The target was a DNA binding protein from an unclassified Caudoviricetes virus.

Target sequence: MAQKHTPTKAGNNLNQMRIMAGHTQQSLADAAGVSQKTISAIETGRIPFPTIQTAFSLAQALDCEPDDFMEFTFKKKPKTSTKLSSLKKKLSK

Starting nanobody binder (numbered sequentially along the chain): QVQLAESGGGLVQPGGSLRLSCSASGGTSGIRIMGWYRQAPGKQRELVASIYMTESGKTNYADSVKGRFTISRDNVEKRVYLEMNNLKPEDTAVYYCNAAARGTLYWGQGTQVTVSS

Backbone model:
Amino acid sequence: MAQKHTPTKAGNNLNQMRIMAGHTQQSLADAAGVSQKTISAIETGRIPFPTIQTAFSLAQALDCEPDDFMEFTFKKKPKTSTKLSSLKKKLSK
Amino acid sequence: QVQLAESGGGLVQPGGSLRLSCSASGGTSGIRIMGWYRQAPGKQRELVASIYMTESGKTNYADSVKGRFTISRDNVEKRVYLEMNNLKPEDTAVYYCNAAARGTLYWGQGTQVTVSS
């Protein structure tokens, strides 16, 4: 067995979104214009950072945004420091 | 951040019907898809049905439930429903509402559905 990889957050997100969207790896590959091997590699963590083009293609096929399955969803939002509600930040896009 | 509350489970005879409901609250603006998974004793959790909470409203179903189950939504109130008809003993499971939002899955506590004579 070759090296095993730990799924990344992006890979887990892709897997979850794909299943909920009713896709197999092959049908999503067809819809996004990528190979099934690429999808498998992203989902298993062998490709931890898909290219931006690949991320956009998958997001379009899944009717979502690329950052739904990229590590970007946890970047600090800057801010809400202007108001007391900064504590309930998790908000923004 | 997102809280999900299910209701509607119960005991029903084979051939019967049940309607499950799930309400989402909290930070719901990022929800893309809501749906239902189920888990029978000793089995893995499996997707039953899903519906996009975007403008498309597209639905999916597991093959085992097509033609018998219908998922629908109220996108204003952020609720989803699962109408389950012609229930069979193999539909017995805990049914979990879930929502996918910004790369995170949120789960309800589950509601038991039992199909038995």
């Amino acid at each position: 067995m070759a090296q095993k990889h730990t799924p990344t957050k992006a890979g887990n997100n892709l897997n979850q979104m794909r299943i909920m969207a009713g896709h197999t790896q092959q049908s999503l590959a067809d819809a996004a214009g990528v190979s099934q091997k690429t999808i498998s590699a992203i989902e298993t963590g062998r490709i931890p950072f898909p290219t931006i083009q690949t991320a956009f293609s998958l997001a379009q096929a899944l009717d979502c945004e690329p950052d739904d399955f990229m590590e970007f969803t946890f970047k600090k939002k800057p801010k809400t420091s202007t108001k007391l509600s900064s504590l309930k930040k998790k908000l923004s896009k | 951040q997102v809280q999900l509350a299910e209701s509607g489970g119960g005991l029903v005879q084979p051939g019967g019907s049940l309607r499950l409901s799930c309400s989402a609250s909290g930070g719901t603006s990022g929800i893309r898809i809501m749906g239902w998974y189920r888990q029978a004793p000793g089995k893995q959790r499996e997707l039953v049905a899903s519906i996009y909470m975007t403008e498309s409203g597209k639905t999916n179903y597991a093959d085992s439930v097509k033609g018998r189950f219908t998922i629908s939504r109220d996108n204003v109130e952020k609720r989803v429903y699962l109408e389950m008809n012609n229930l069979k003993p193999e539909d017995t499971a805990v049914y979990y509402c879930n929502a996918a939002a910004r790369g995170t899955l949120y789960w309800g506590q589950g509601t038991q559905v039992t199909v038995s004579s």

All structures and effects on binding were computed predictions rather than measurements.

## Round 1

The starting design, as the first template, received G35->F/Y52->V/T54->D/S56->H. In CDR2, Y52 had packed against target A21, L62 and D63, T54 had hydrogen-bonded to D63, and S56 had grazed it. G35 in CDR1 had brushed target M20. The variant was predicted to bind far less strongly than the template. No reliable pose emerged, although aspartate at 54 might have repelled D63.

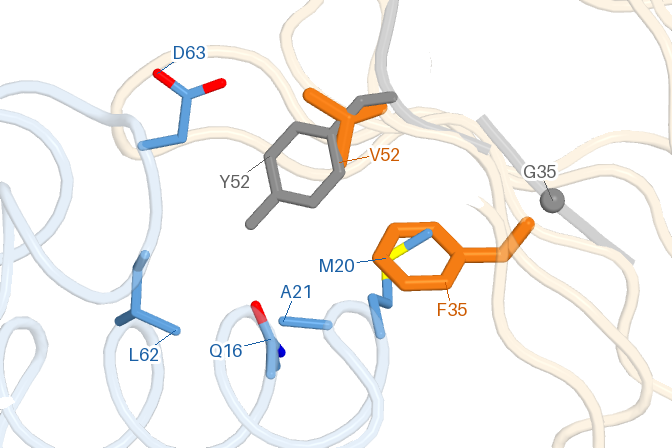
Y52->V and G35->F, laid onto the earlier pose near target M20, A21, L62 and D63, with old side chains gray, new ones orange and target residues blue. Here and below, any dashes link polar atoms that lie close in one sampled model; the discussion ignores those that don't recur across predictions.

## Round 2

M34->R/T54->S changed a CDR1 residue that skimmed target M20 and the threonine bonded to target D63. The modelled complex seemed more loosely bound, and its pose was uncertain. Position 34 usually faces the nanobody core, where a charge may have been disruptive.

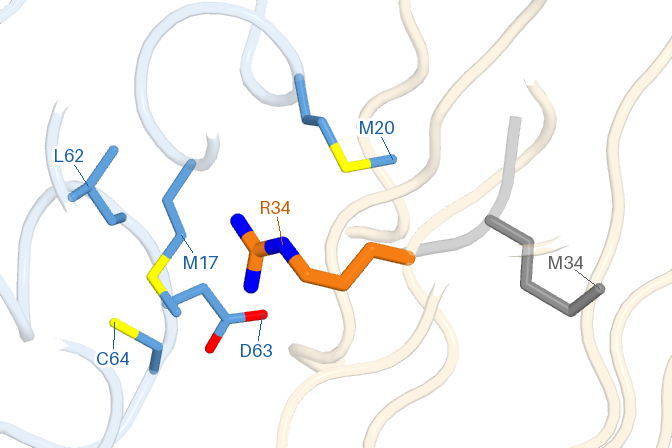
M34->R near target M17, M20 and L62.

## Round 3

S56->R/G103->R replaced the serine grazing target D63 and a CDR3 glycine whose backbone bonded to that of target D68. The predicted interaction suffered. R56 formed a salt bridge with D63, and R103 reached target D67, D68 and F72, but packing on target A21 and G22 was lost. The long side chains may have unsettled the fit.

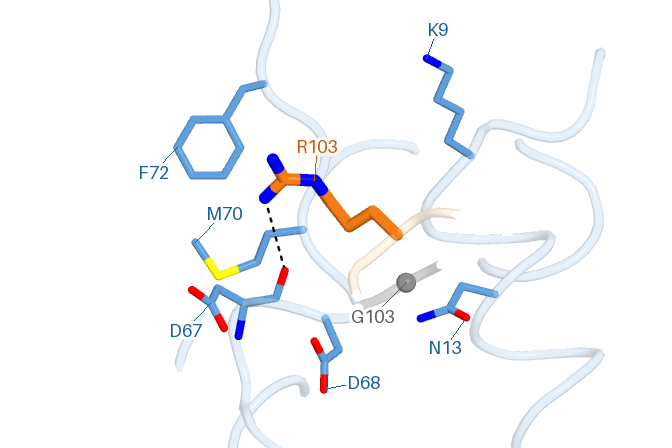
G103->R with target D67, D68 and F72.

## Round 4

R32->Y/Y52->K altered the CDR1 arginine salt-bridged to target D68 and the tyrosine bonded to the target's L62 backbone. Computed binding regressed from the template. Y32 packed on target M17 and C64, while K52 hardly reached L62 and D63, so the new packing apparently did not offset the lost contacts.

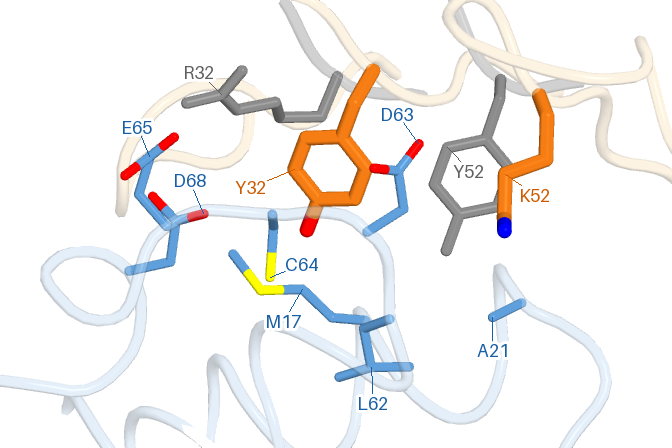
R32->Y and Y52->K with target M17, L62, D63, C64 and D68.

## Round 5

Y52->S/M53->W/T54->S/E55->G remodelled CDR2. Y52 and T54 had engaged target L62 and D63, whereas M53 and E55 had made no steady contact. Predicted recognition improved, and the variant became the template. The pose shifted: S52 and the S56 backbone hydrogen-bonded to D63, S54 and G55 touched it lightly, and W53 made no steady contact. Smaller residues probably let the loop close around the aspartate, though no single mutation could be credited.

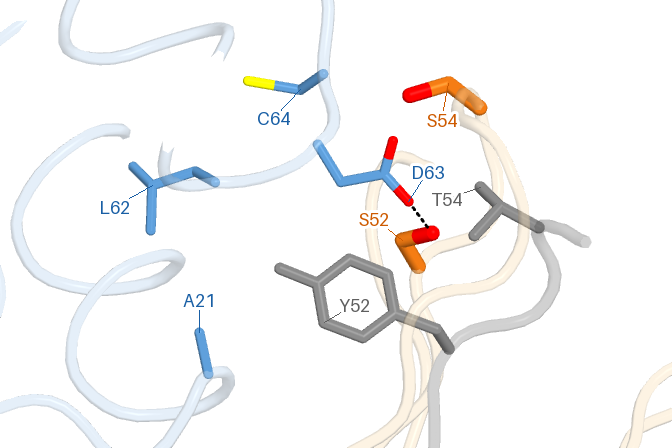
Y52->S and T54->S with target A21, L62, D63 and C64.

## Round 6

W53->M/S54->T/G55->E/A100->W restored the original residues at 53 to 55, where the template had at most light contact around target D63, and enlarged a CDR3 alanine grazing target Q16 and M20. Modelled binding fell far short of the template's. T54 bonded to D63 and W100 packed on target N13 and M17, but the pose moved and binder R32 traded target D68 for E65. The added bulk may have displaced the binder.

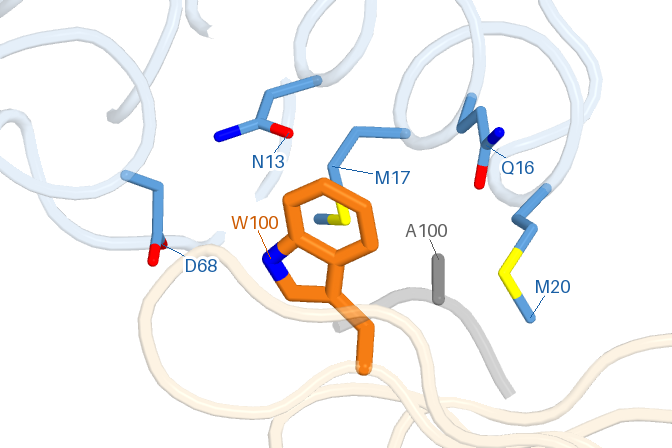
A100->W with target N13, Q16, M17 and M20.

## Round 7

R32->V/S56->W/A100->N/R102->Y removed arginines salt-bridged to target D68 and E71, a serine bonded to target D63, and the alanine near target Q16. The variant was predicted to bind much less strongly. It had no dependable pose, leaving the cause unresolved.

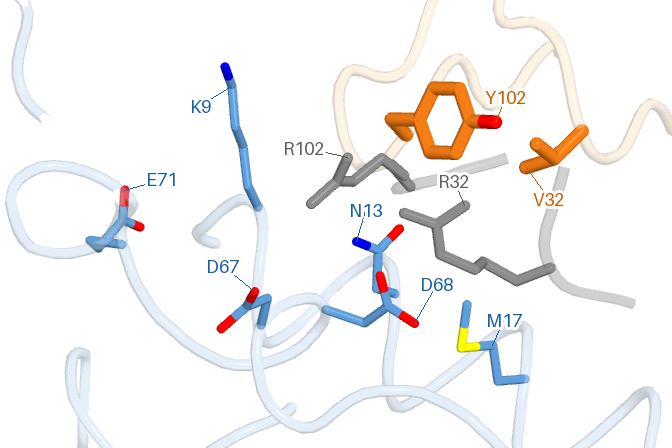
R102->Y and R32->V near target M17, D68 and E71.

## Round 8

N98->F/G103->E/T104->N/L105->N rewrote CDR3. N98 had packed on target M20, while the G103 and T104 backbones had bonded to target Q16 and L105 had rested against it. The computed complex seemed far looser. F98 still packed on M20 and E103 formed a salt bridge with target K9, but positions 103 to 105 largely released Q16, a likely cost.

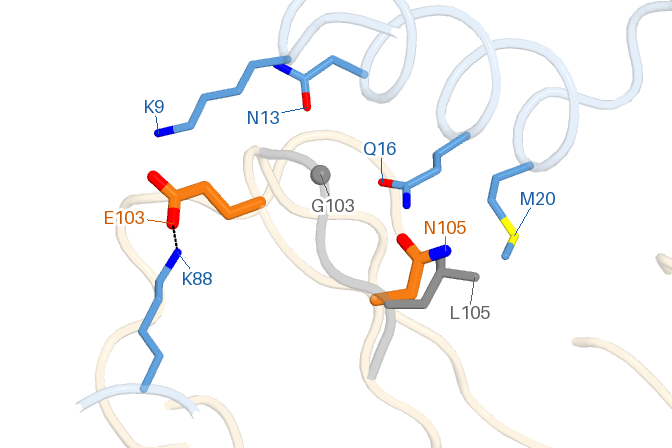
G103->E and L105->N with target K9 and Q16, the old binder laid onto the new pose.

## Round 9

R32->G/M34->V replaced the arginine that packed on target M17 and paired with target D68, along with the methionine skimming target M20. The predicted interaction benefited, and both mutations were carried forward. G32 and V34 made only faint contact, but binder G55 gained a backbone bond with target D63, and framework N60 bonded to the M20 backbone. The salt bridge was thus dispensable, perhaps because a trimmer CDR1 let other residues settle closer.

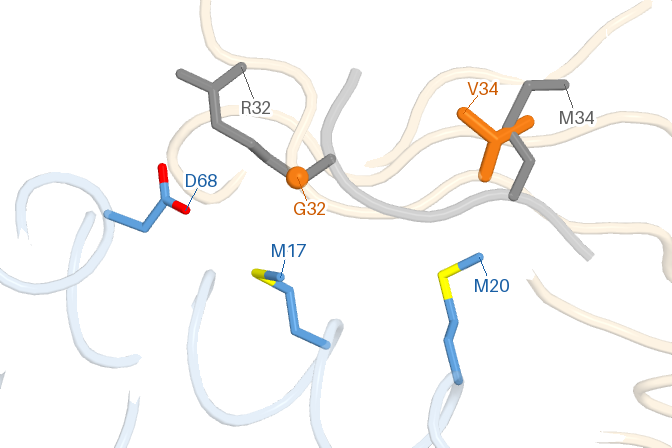
R32->G and M34->V with target M17, M20 and D68.

## Round 10

G32->K/K58->R changed the glycine near target M17 and D68 and a CDR2 lysine that held target D63 through its backbone and by packing. Computed binding regressed sharply. K32 restored the D68 salt bridge and R58 added bonds to the backbone of target Q60 and A61, yet the bonds just gained by binder G55 and N60 disappeared. Close seating appeared to matter more than charge pairing.

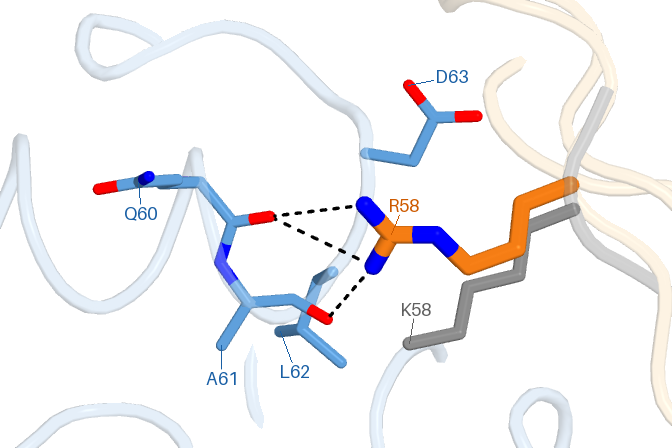
K58->R with target Q60, A61 and D63.

## Round 11

I33->F/A100->L enlarged a CDR1 isoleucine packed on target M17, M20 and A21 and the alanine lying lightly against the same helix. Predicted recognition was much poorer than the template's. F33 extended to target L62 and L100 packed on Q16, M17 and M20, but binder Y37 and N98 lost M20, and G103 lost its Q16 bond. Leucine may have wedged CDR3 away, although the mutations were not separated.

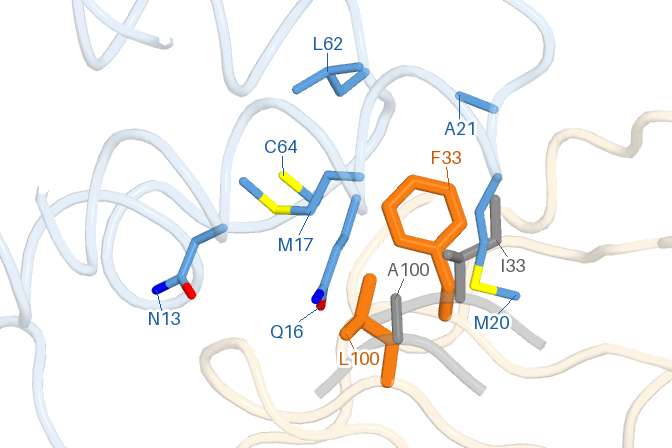
I33->F and A100->L with target Q16, M17, M20, A21 and L62.

## Round 12

I33->R/G55->S altered the same isoleucine and the glycine backbone-bonded to target D63. Modelled binding greatly underperformed the template's, and no pose was trustworthy. Arginine plausibly suited the nonpolar patch of target M17, M20 and A21 poorly, and serine may have strained the CDR2 turn.

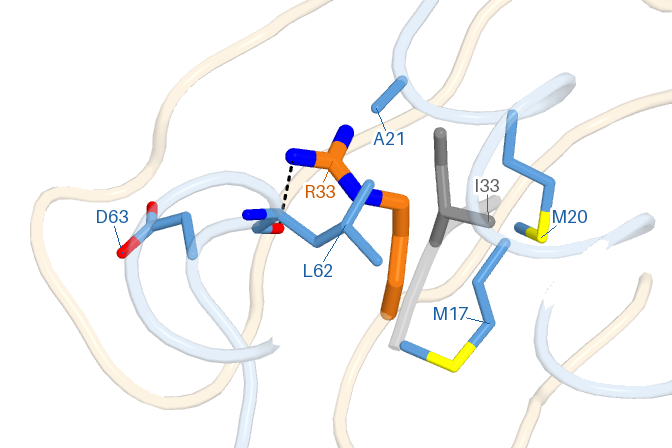
I33->R near target M17, M20 and A21.

## Round 13

G32->N/N98->D changed the glycine grazing target M17 and D68 and the asparagine packed on target M20. The variant was expected to bind less strongly than the template. N32 hydrogen-bonded to target N13 and D68, but D98 scarcely reached M20, and binder N60 lost its bond there. A carboxylate was probably a poor neighbour for the methionine.

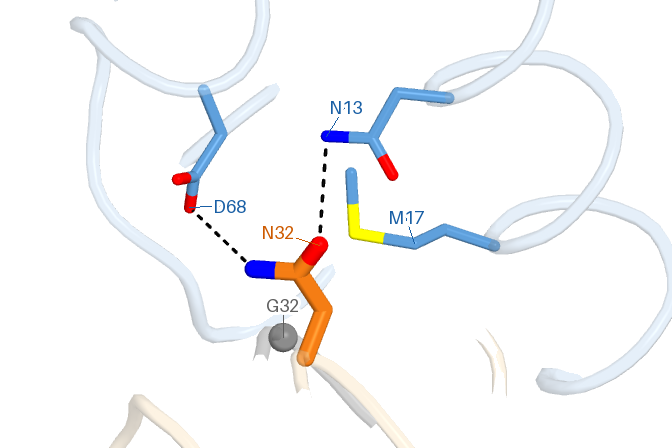
G32->N with target N13, M17 and D68.

## Round 14

I33->V/L105->V shortened the residues packed on the target's M17, M20 and A21 patch and on its Q16, respectively. The modelled complex seemed looser. V33 no longer reached A21. V105 kept Q16, but the neighbouring G103 and T104 backbones lost their bonds to the target helix, suggesting that leucine had helped position CDR3.

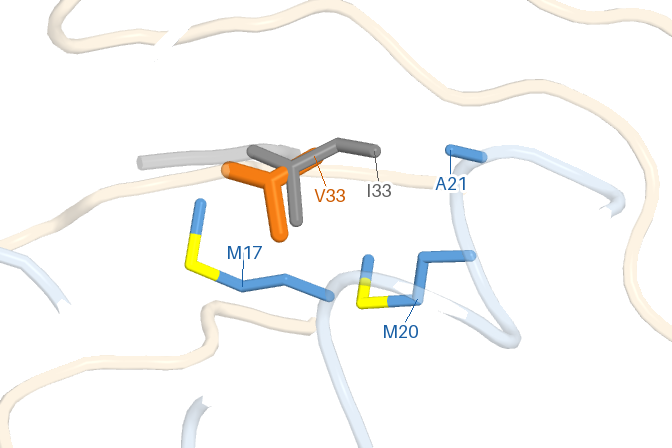
I33->V with target M17, M20 and A21.

## Round 15

G55->F/L105->W put aromatic rings in place of the glycine bonded to target D63 and the leucine on target Q16. The predicted interaction suffered heavily. W105 packed on Q16 and M20, but F55 found no steady partner, and the binder's S56 and G57 backbones released D63. The ring at 55 probably distorted the loop.

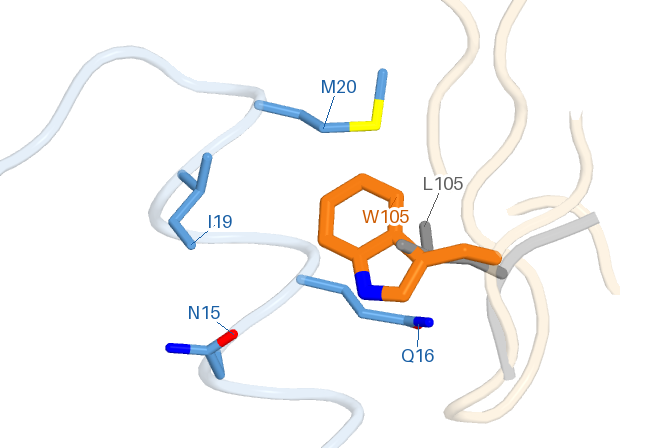
L105->W with target Q16 and M20.

## Round 16

K58->I/L105->E replaced the lysine against target D63 and the leucine against target Q16. Computed binding showed a large regression. I58 kept the D63 contacts and E105 hydrogen-bonded to Q16, while binder T104 lost its Q16 bond. These modest changes did not explain the size of the drop, though added negative charge near an acidic surface may have contributed.

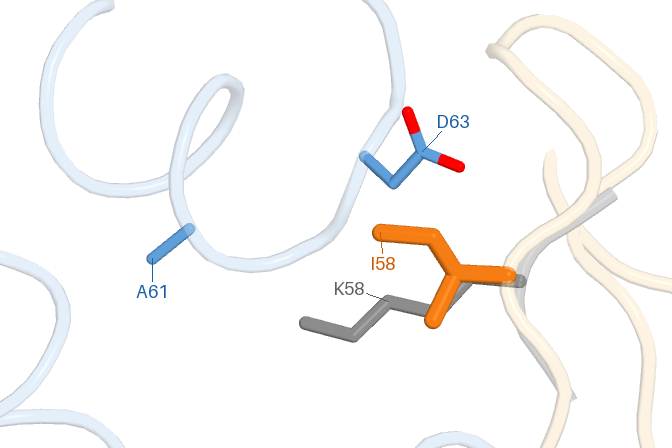
K58->I with target A61 and D63.

## Round 17

G55->F/T104->Q changed residues whose backbones bonded to target D63 and Q16, respectively. Predicted recognition was far poorer. Q104 preserved its bond, whereas F55 left D63 and only brushed target K93. Binder S54 took up D63, but the S56 backbone let go, again suggesting that the loop depended on glycine at 55.

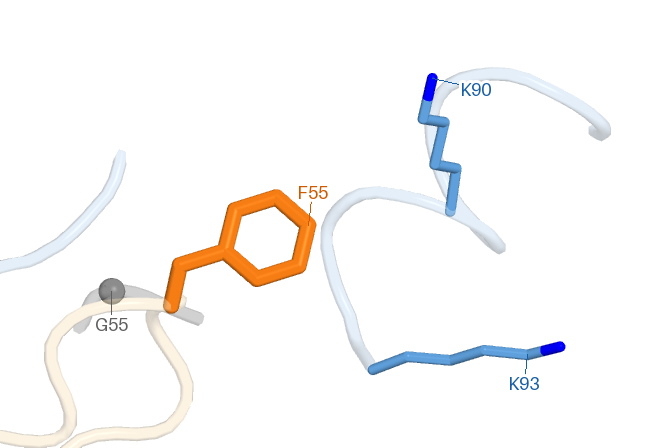
G55->F with target K90 and K93, the old binder laid onto the new pose.

## Round 18

I33->W/S54->N replaced the isoleucine on target M17, M20 and A21 and a serine that only skimmed target D63, C64, E65 and D68. Modelled binding outperformed the template's, and both mutations were kept. W33 covered the same patch, extended to target L62 and hydrogen-bonded to its backbone, while its own backbone bonded to Q16. N54 packed on C64 and E65 and bonded to D68. These gains apparently outweighed lost contacts at binder Y37, G55 and G103. Unlike phenylalanine, tryptophan offered a hydrogen-bond donor as well as a ring, although its share of the benefit was not isolated.

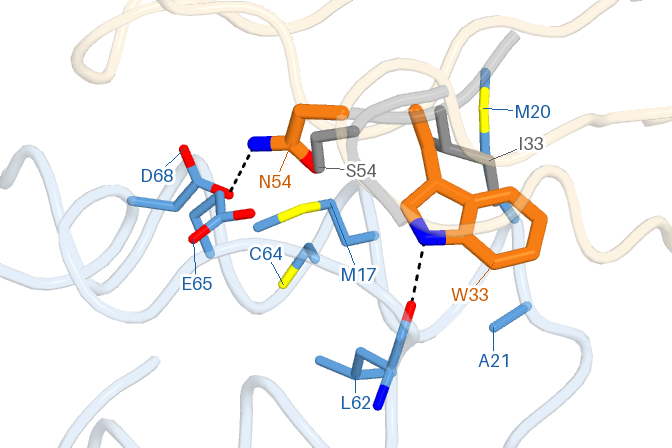
I33->W and S54->N with target M17, M20, A21, L62, C64, E65 and D68.

## Final design

The best design came from round 18 and carried R32->G/I33->W/M34->V/Y52->S/M53->W/T54->N/E55->G. It was predicted to bind far better than the starting design, with a confidently modelled interface.

Final sequence: QVQLAESGGGLVQPGGSLRLSCSASGGTSGIGWVGWYRQAPGKQRELVASISWNGSGKTNYADSVKGRFTISRDNVEKRVYLEMNNLKPEDTAVYYCNAAARGTLYWGQGTQVTVSS

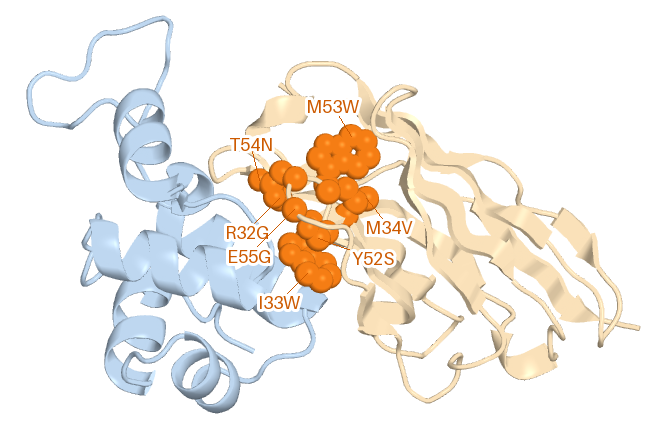
The whole final complex, with the target pale blue, the binder pale orange and the side chains that differ from the start as orange spheres.

The predictions favored a binder that covered the target's nonpolar M17, M20, A21 and L62 patch and surrounded its D63 with hydrogen bonds. Tryptophan at binder position 33 suited the patch, with L47, S50, N60 and N98 gathered around M20. D63 was best served by a compact CDR2, in which the S52 and S56 hydroxyls and the backbone of 56 to 58 made the bonds and glycine occupied 55. A neutral amide at 54 reached target D68. CDR3 lay along target N12, N13 and Q16, and fared best with N98, small residues at 100 and 103, and leucine at 105.

Because mutations were always combined, these preferences remained inferences. The predictions argued against replacing binder G32 or G55, adding bulk at 56, 100 or 103, putting charge at 33 or 34, and introducing acids into CDR2 or CDR3. They also gave little reason to pursue salt bridges, since new ones repeatedly accompanied weaker computed binding.